A binder for this site must cover the exposed face of a β-sheet, where nonpolar and aromatic side chains lie among charged ones. It has to bury the greasy surface while leaving the charges with partners or access to water. The target is a DUF4242 domain-containing protein from Streptomycetaceae, possibly a single domain of it. Nothing here has been assayed: structures and binding effects alike are a model's predictions.

Target sequence: MYLTKTTVDTPGAAPQSARELHRHLLCSRAGTDCLQHARIDVHEGFVVFNLYVQARDLLDAARVAEQLCCRTMAGAGTCPSWAVRSTEVGP

Starting minibinder, 91 residues: SSKKLSKLEKIKIIKEKLKELKKLLKAKGYKTKNVDKGIKRLDKVEKKGDDKKIDERALNYALYEASQPVFKIDDEEINEKVNEIIDVIFN

Here is the predicted structure of the unmutated complex.
């Protein structure tokens, strides 16, 4: 079980609620993502995804979490210029 | 490289913040059982470890256990405390 933090830059995006983005996250899940918990914090100009994922190791957790965040951002369609700033695995 | 908190220092700070979170959850009528279990697990990790030999899997599981009730709660005060804890985790 790994906590991951993916930060996504959202330049010029209209404000989006964390609740709406969380719904897109859940709709964007693949059965292999093994997402356990998700918490999204929306800020001006960036979004932070805090995801608990079940993965075999740290690199797999980071990859799965970031890919899910990318699918979420693409599916939401509210910011065409979004870009992943970083993905961290803690602690 | 910048200075960071040791994992042992993180555990101590996170335990105190989880105790504060527990009080807030109880005041708002939420269950605290998983937070209590998480604090007890962190106590065990702290007692067995030093900065060089923290049991990473046990630490990760303790944090996951504590997170279960709060990742689903949409409350501003709870959200602020959870973010403080997450910031310590990723320090």
């Amino acid at each position: 079980m790994y906590l991951t933090k993916t930060t996504v830059d959202t330049p010029g995006a209209a404000p989006q609620s964390a609740r709406e983005l969380h719904r897109h996250l859940l709709c964007s899940r693949a059965g292999t993502d093994c997402l356990q918990h998700a918490r999204i914090d929306v800020h001006e100009g960036f979004v932070v995804f805090n995801l608990y994922v079940q993965a075999r190791d740290l690199l797999d957790a980071a990859r799965v979490a970031e890919q899910l965040c990318c699918r979420t951002m693409a599916g939401a369609g509210t910011c065409p210029s979004w870009a992943v700033r970083s993905t961290e695995v803690g602690p | 490289s910048s200075k960071k908190l040791s994992k042992l220092e993180k555990i101590k700070i996170i335990k105190e913040k989880l105790k504060e979170l527990k009080k807030l959850l109880k005041a708002k009528g939420y269950k605290t059982k998983n937070v209590d279990k998480g604090i007890k697990r962190l106590d065990k990790v702290e007692k067995k470890g030093d900065d060089k030999k923290i049991d990473e899997r046990a630490l990760n599981y303790a944090l996951y256990e504590a997170s279960q009730p709060v990742f689903k709660i949409d409350d501003e005060e709870i959200n602020e405390k959870v973010n403080e804890i997450i910031d310590v985790i990723f320090n």

The binder meets the target through helix 3, helix 4 and the loop between them. Each variant is made from, and compared with, the working design, meaning the best so far. All swaps are in the binder.

## Asn60 to Val

Asn60, in helix 3, only grazes target Met1, Tyr2, Gly90 and Pro91. With valine there, predicted binding is improved, and the variant becomes the working design. Val60 nestles against target Met1, Leu3 and Tyr52, a largely nonpolar patch that probably suits hydrocarbon better than an amide.

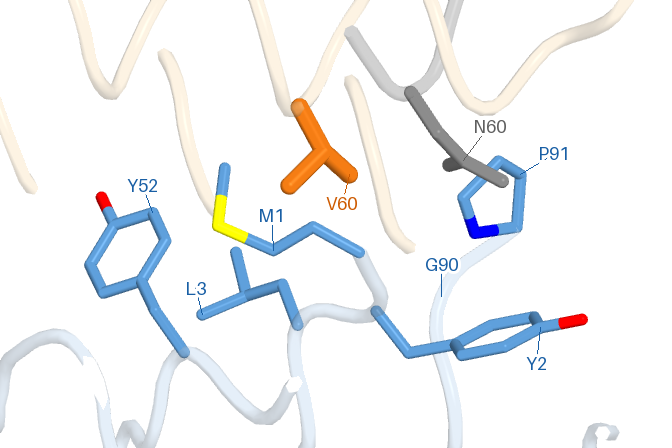
Asn60 to Val, with the old side chain gray, the new one orange, and target residues including Met1, Leu3, Tyr52 and Pro91 blue. Each close-up shows one of several predicted models, with close polar atoms joined by dashes; the text counts only contacts that most of the models share.

## Pro69 to Gln, Ile85 to Ala, Asp87 to Glu

Pro69 in helix 3 and Ile85 in helix 4 have no lasting target contact, while Asp87 in helix 4 forms a salt bridge with target Lys5. Together the swaps are predicted to boost binding, and all are kept. Glu87 retains the bridge and also lies against Lys5; the other positions still make no steady contact. Longer reach may help, as may removing a helical proline, but this variant cannot separate them.

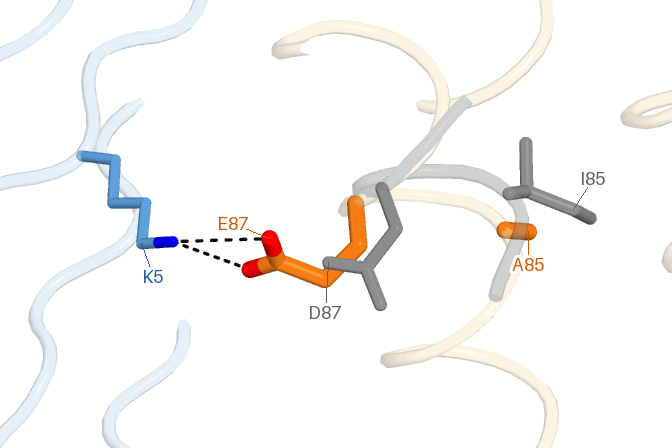
Asp87 to Glu and Ile85 to Ala, with target Lys5.

## Val45 to Ala

Val45 sits in helix 2, away from the target. Predicted binding is improved by alanine, which joins the working design. Ala45 is equally remote, but binder Leu63 gains a backbone hydrogen bond to target Tyr52, and binder Phe71 reaches target His22. The effect is presumably indirect, perhaps through how the helices settle together.

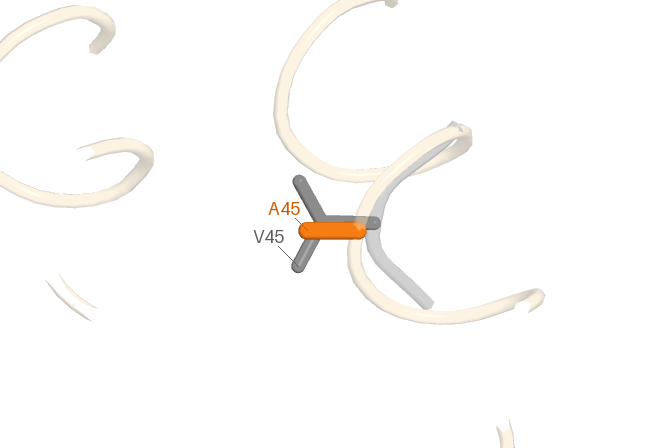
Val45 to Ala, with no target residue near enough to draw.

## Glu56 to Leu

Glu56, in helix 3, rests against target Pro91. Leucine leaves predicted binding essentially unchanged, so Glu56 stays. Leu56 touches the same proline, suggesting that this contact does not depend on charge.

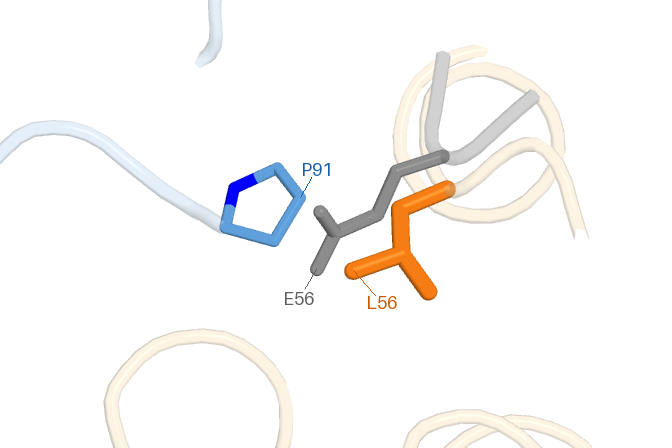
Glu56 to Leu, with target Pro91.

## Glu56 to Trp, Leu63 to Phe, Val82 to Asp

In helix 3, Glu56 touches target Pro91, and Leu63 lies against target Leu3 and Tyr52. Val82, in helix 4, leans on target Arg39. Predicted binding is sharply reduced, and the swaps are dropped. The variant cannot be placed reliably, so its contacts are unknown. Crowding by the aromatic rings or partial burial of the aspartate could be responsible.

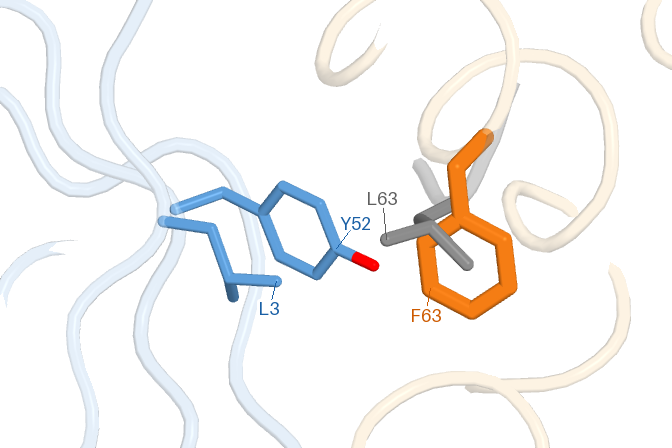
Leu63 to Phe, with target Leu3 and Tyr52.

## Ser67 to Gly

Ser67, in helix 3, touches target Arg39 and Tyr52 and hydrogen-bonds to the latter. Glycine is predicted to diminish binding, so serine remains. Gly67 merely brushes target His37, and several neighboring contacts disappear. Losing the hydroxyl probably matters, and glycine may also loosen the helix.

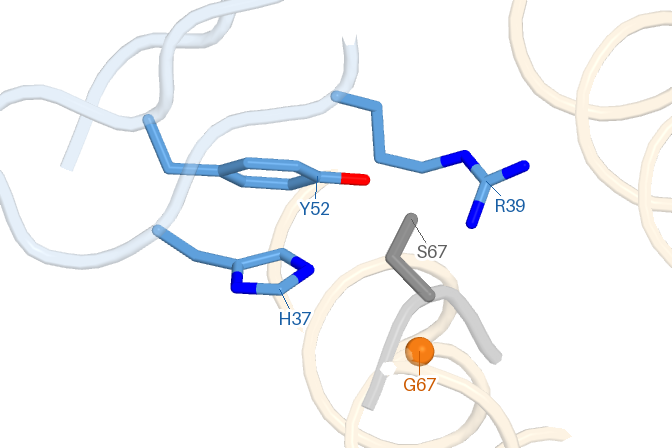
Ser67 to Gly, with target His37, Arg39 and Tyr52.

## Glu56 to Ser, Arg57 to Lys, Phe90 to Leu

Glu56 contacts target Pro91, and its neighbor Arg57 skims target Tyr2 and Pro91. Phe90, in helix 4, covers target Leu3, Thr4, Lys5, Glu88 and Val89. The combination greatly reduces predicted binding and is set aside. Ser56 keeps the proline contact and Lys57 settles on Tyr2, but Leu90 no longer reaches Leu3 or Thr4. That lost coverage is a plausible cause, though it is not isolated here.

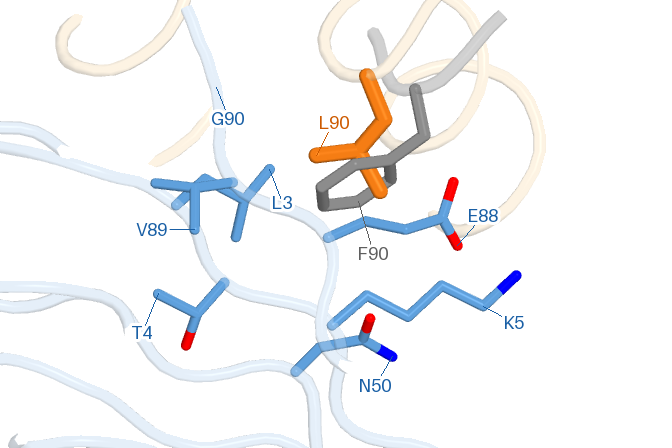
Phe90 to Leu, with target residues including Leu3, Thr4, Lys5 and Glu88.

## Tyr61 to Trp

Tyr61, in helix 3, has only a glancing contact with target Met1. With tryptophan, predicted binding is reduced, and tyrosine is retained. Trp61 sits more fully on Met1, yet hydrogen bonds from binder Leu63 to target Tyr52 and from binder Gln68 to target His37 vanish. The larger ring may win its contact by shifting the helix.

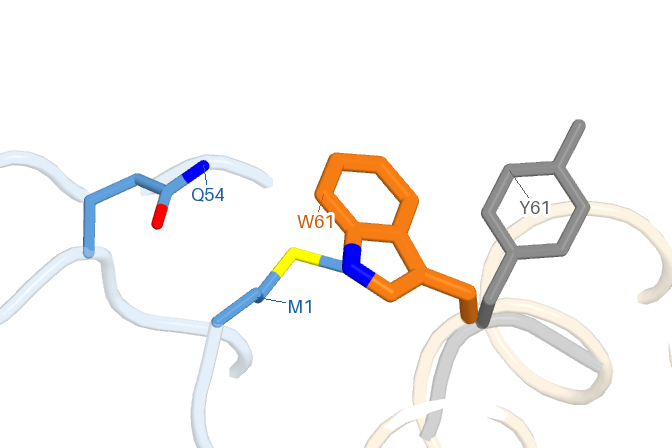
Tyr61 to Trp, with target Met1 and Gln54.

## Val60 to Asn

Val60 now fits among target Met1, Tyr2, Leu3, Tyr52 and Pro91. Restoring asparagine is predicted to diminish binding greatly, so valine stays. Asn60 offers only a hydrogen bond to the backbone of Pro91, apparently a poor trade for nonpolar packing. This agrees with the earlier swap in the opposite direction.

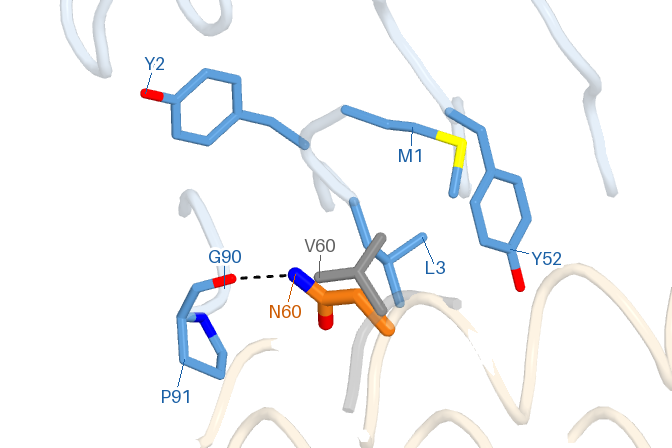
Val60 to Asn, with target residues including Met1, Leu3, Tyr52 and Pro91.

## Arg57 to Val, Ile86 to Lys, Phe90 to Lys

Arg57 lightly touches target Tyr2 and Pro91, while Ile86 in helix 4 skirts target Leu3, Arg39, Asn50 and Tyr52. Phe90 spans the target strands bearing Lys5 and Glu88. Predicted binding is much reduced, and none of the swaps is kept. No trustworthy bound arrangement emerges. The lysines would replace nonpolar surface with positive charge near target Lys5 and Arg39, which is likely unfavorable, although each swap's share is unknown.

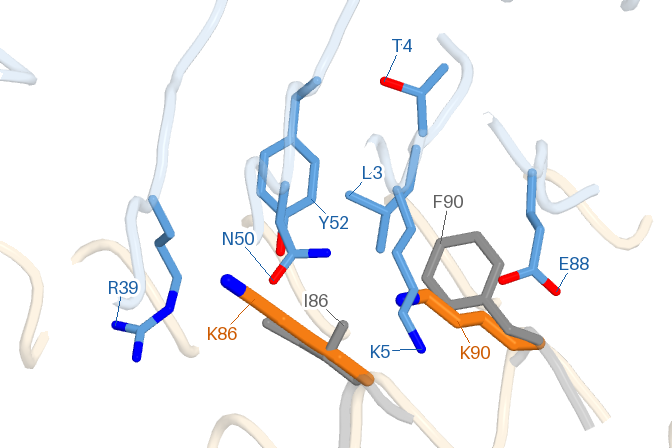
Phe90 to Lys and Ile86 to Lys, laid onto the working design's pose, with target residues including Leu3, Lys5 and Arg39.

## Asn79 to Glu

Asn79, in helix 4, is only marginally in contact with target Arg39 at this stage. The swap reduces predicted binding and is not adopted. Glu79 makes a salt bridge and a backbone hydrogen bond with Arg39, while binder Phe71 loses target His22. These contacts do not clearly explain the result, though an exposed ion pair often gains little once displaced water is accounted for.

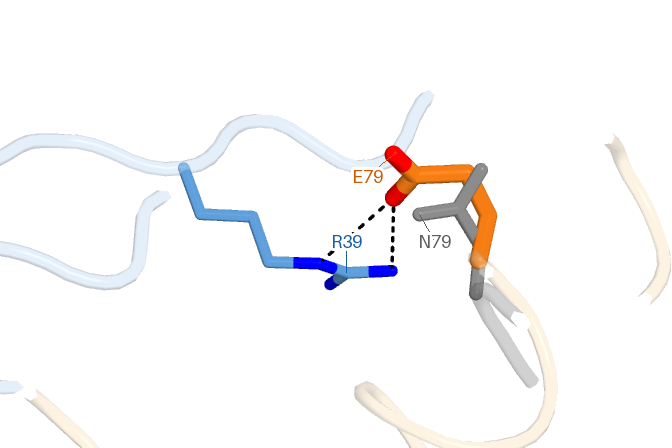
Asn79 to Glu, with target Arg39.

## Leu63 to Val

Leu63 lies on target Leu3 and Tyr52, with a backbone hydrogen bond to the tyrosine. Valine is predicted to diminish binding severely, and leucine stays. Val63 scarcely reaches Tyr52, and binder Ser67 loses its hold on that residue too. Valine is probably too short to fill the space, and its β-branching is less suited to a helix.

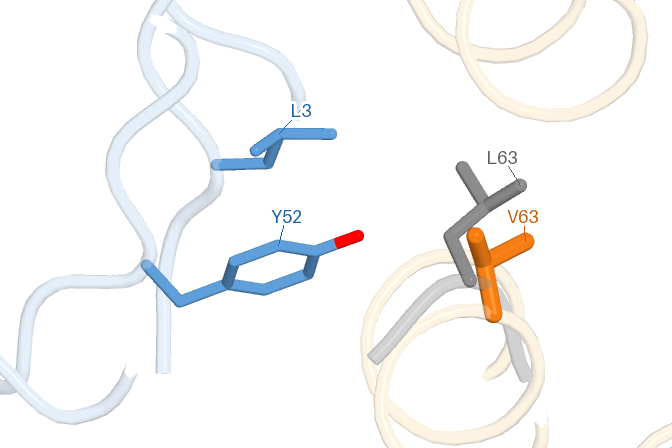
Leu63 to Val, with target Leu3 and Tyr52.

## Lys72 to Gly

Lys72, in the loop between helices 3 and 4, makes no persistent target contact. Predicted binding is improved with glycine, which is carried forward. Gly72 also stays off the target, but hydrogen bonds appear from binder Tyr64, Ser67 and Asn79 to target Tyr52, His37 and Arg39, respectively. Glycine's backbone freedom may let both helices seat better.

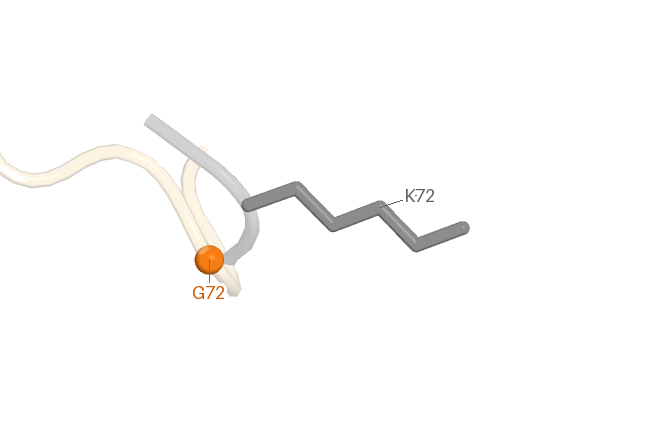
Lys72 to Gly, with no target residue near enough to draw.

## Asn83 to Asp, Glu87 to Arg, Phe90 to Met

Along helix 4, Asn83 hydrogen-bonds to target Arg39 and Asp41, Glu87 pairs with target Lys5, and Phe90 covers the adjoining strands. Predicted binding is strongly reduced, so the working design stands. The modelled complex is too uncertain to yield contacts. Asp83 would face target Asp41 and Arg87 would face target Lys5, so like-charge repulsion may compound the loss of the ring.

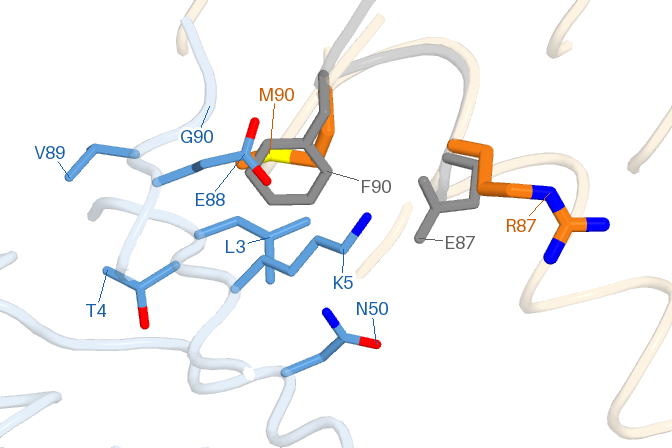
Phe90 to Met and Glu87 to Arg, laid onto the working design's pose, with target residues including Leu3, Lys5 and Glu88.

## Phe90 to Arg

Phe90 lies across target Leu3, Thr4, Lys5, Glu88, Val89 and Gly90. This swap alone is predicted to diminish binding greatly and is discarded. No dependable placement is found, even with target Glu88 nearby as a possible partner for arginine. The patch seems to need a broad nonpolar side chain, consistent with every combination that removes Phe90.

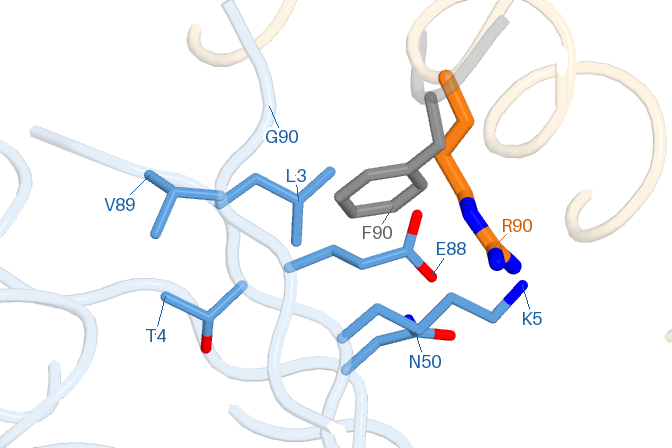
Phe90 to Arg, laid onto the working design's pose, with target residues including Leu3, Lys5 and Glu88.

## Glu87 to Asp

Glu87 both rests against target Lys5 and forms a salt bridge with it. Shortening it reduces predicted binding, so glutamate remains. Asp87 keeps the bridge but not the packing, and binder Asn79 and Ile86 lose contacts with target Arg39 and Asn50, respectively. Since the charge is the same, length probably makes the difference, which suggests that Glu87 contributes to the earlier combined gain.

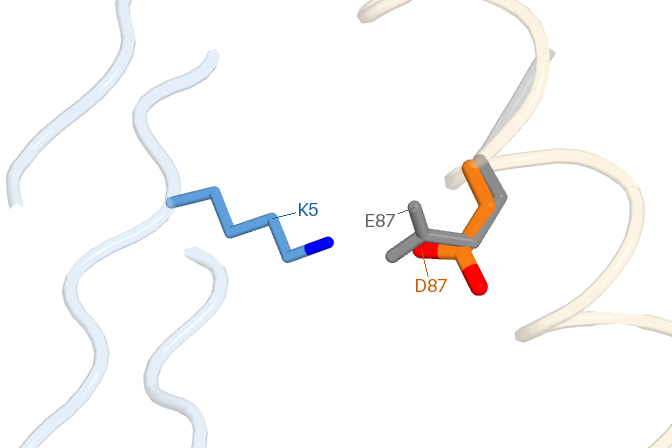
Glu87 to Asp, with target Lys5.

## What the predictions favor

The best design overall carries Val45 to Ala, Asn60 to Val, Pro69 to Gln, Lys72 to Gly, Ile85 to Ala and Asp87 to Glu. Its predicted binding is greatly improved over the start, and its interface is modelled with confidence.

Final sequence: SSKKLSKLEKIKIIKEKLKELKKLLKAKGYKTKNVDKGIKRLDKAEKKGDDKKIDERALVYALYEASQQVFGIDDEEINEKVNEAIEVIFN

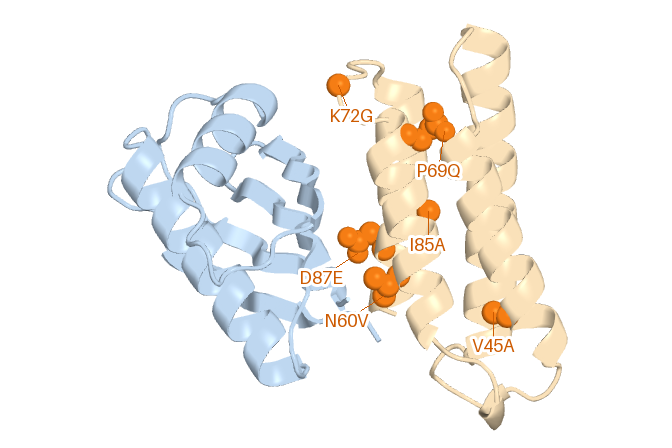
The final complex, with the target pale blue, the binder pale orange and side chains that differ from the start as orange spheres.

The predictions favor closely fitted nonpolar side chains around target Leu3 and Tyr52: a compact valine at binder position 60, leucine's reach at 63 and a phenyl ring at 90. Beside these, they favor a serine at 67 that hydrogen-bonds to target Tyr52, and a glutamate at 87 long enough to lie against target Lys5. Away from the interface, binder Ala45 and Gly72 appear to help indirectly.

Binder Tyr64 and Phe71 add aromatic contacts around target His37, binder Asp74 pairs with target Arg19, and binder Asn83 bridges target Arg39 and Asp41, though none of these is varied alone.

The predictions argue against polar or charged replacements at binder positions 60 and 90, shorter side chains at 63, 67 and 87, extra bulk at 61 and glutamate at 79. A new local contact can come with losses elsewhere, and the favored designs keep both helices seated across the sheet.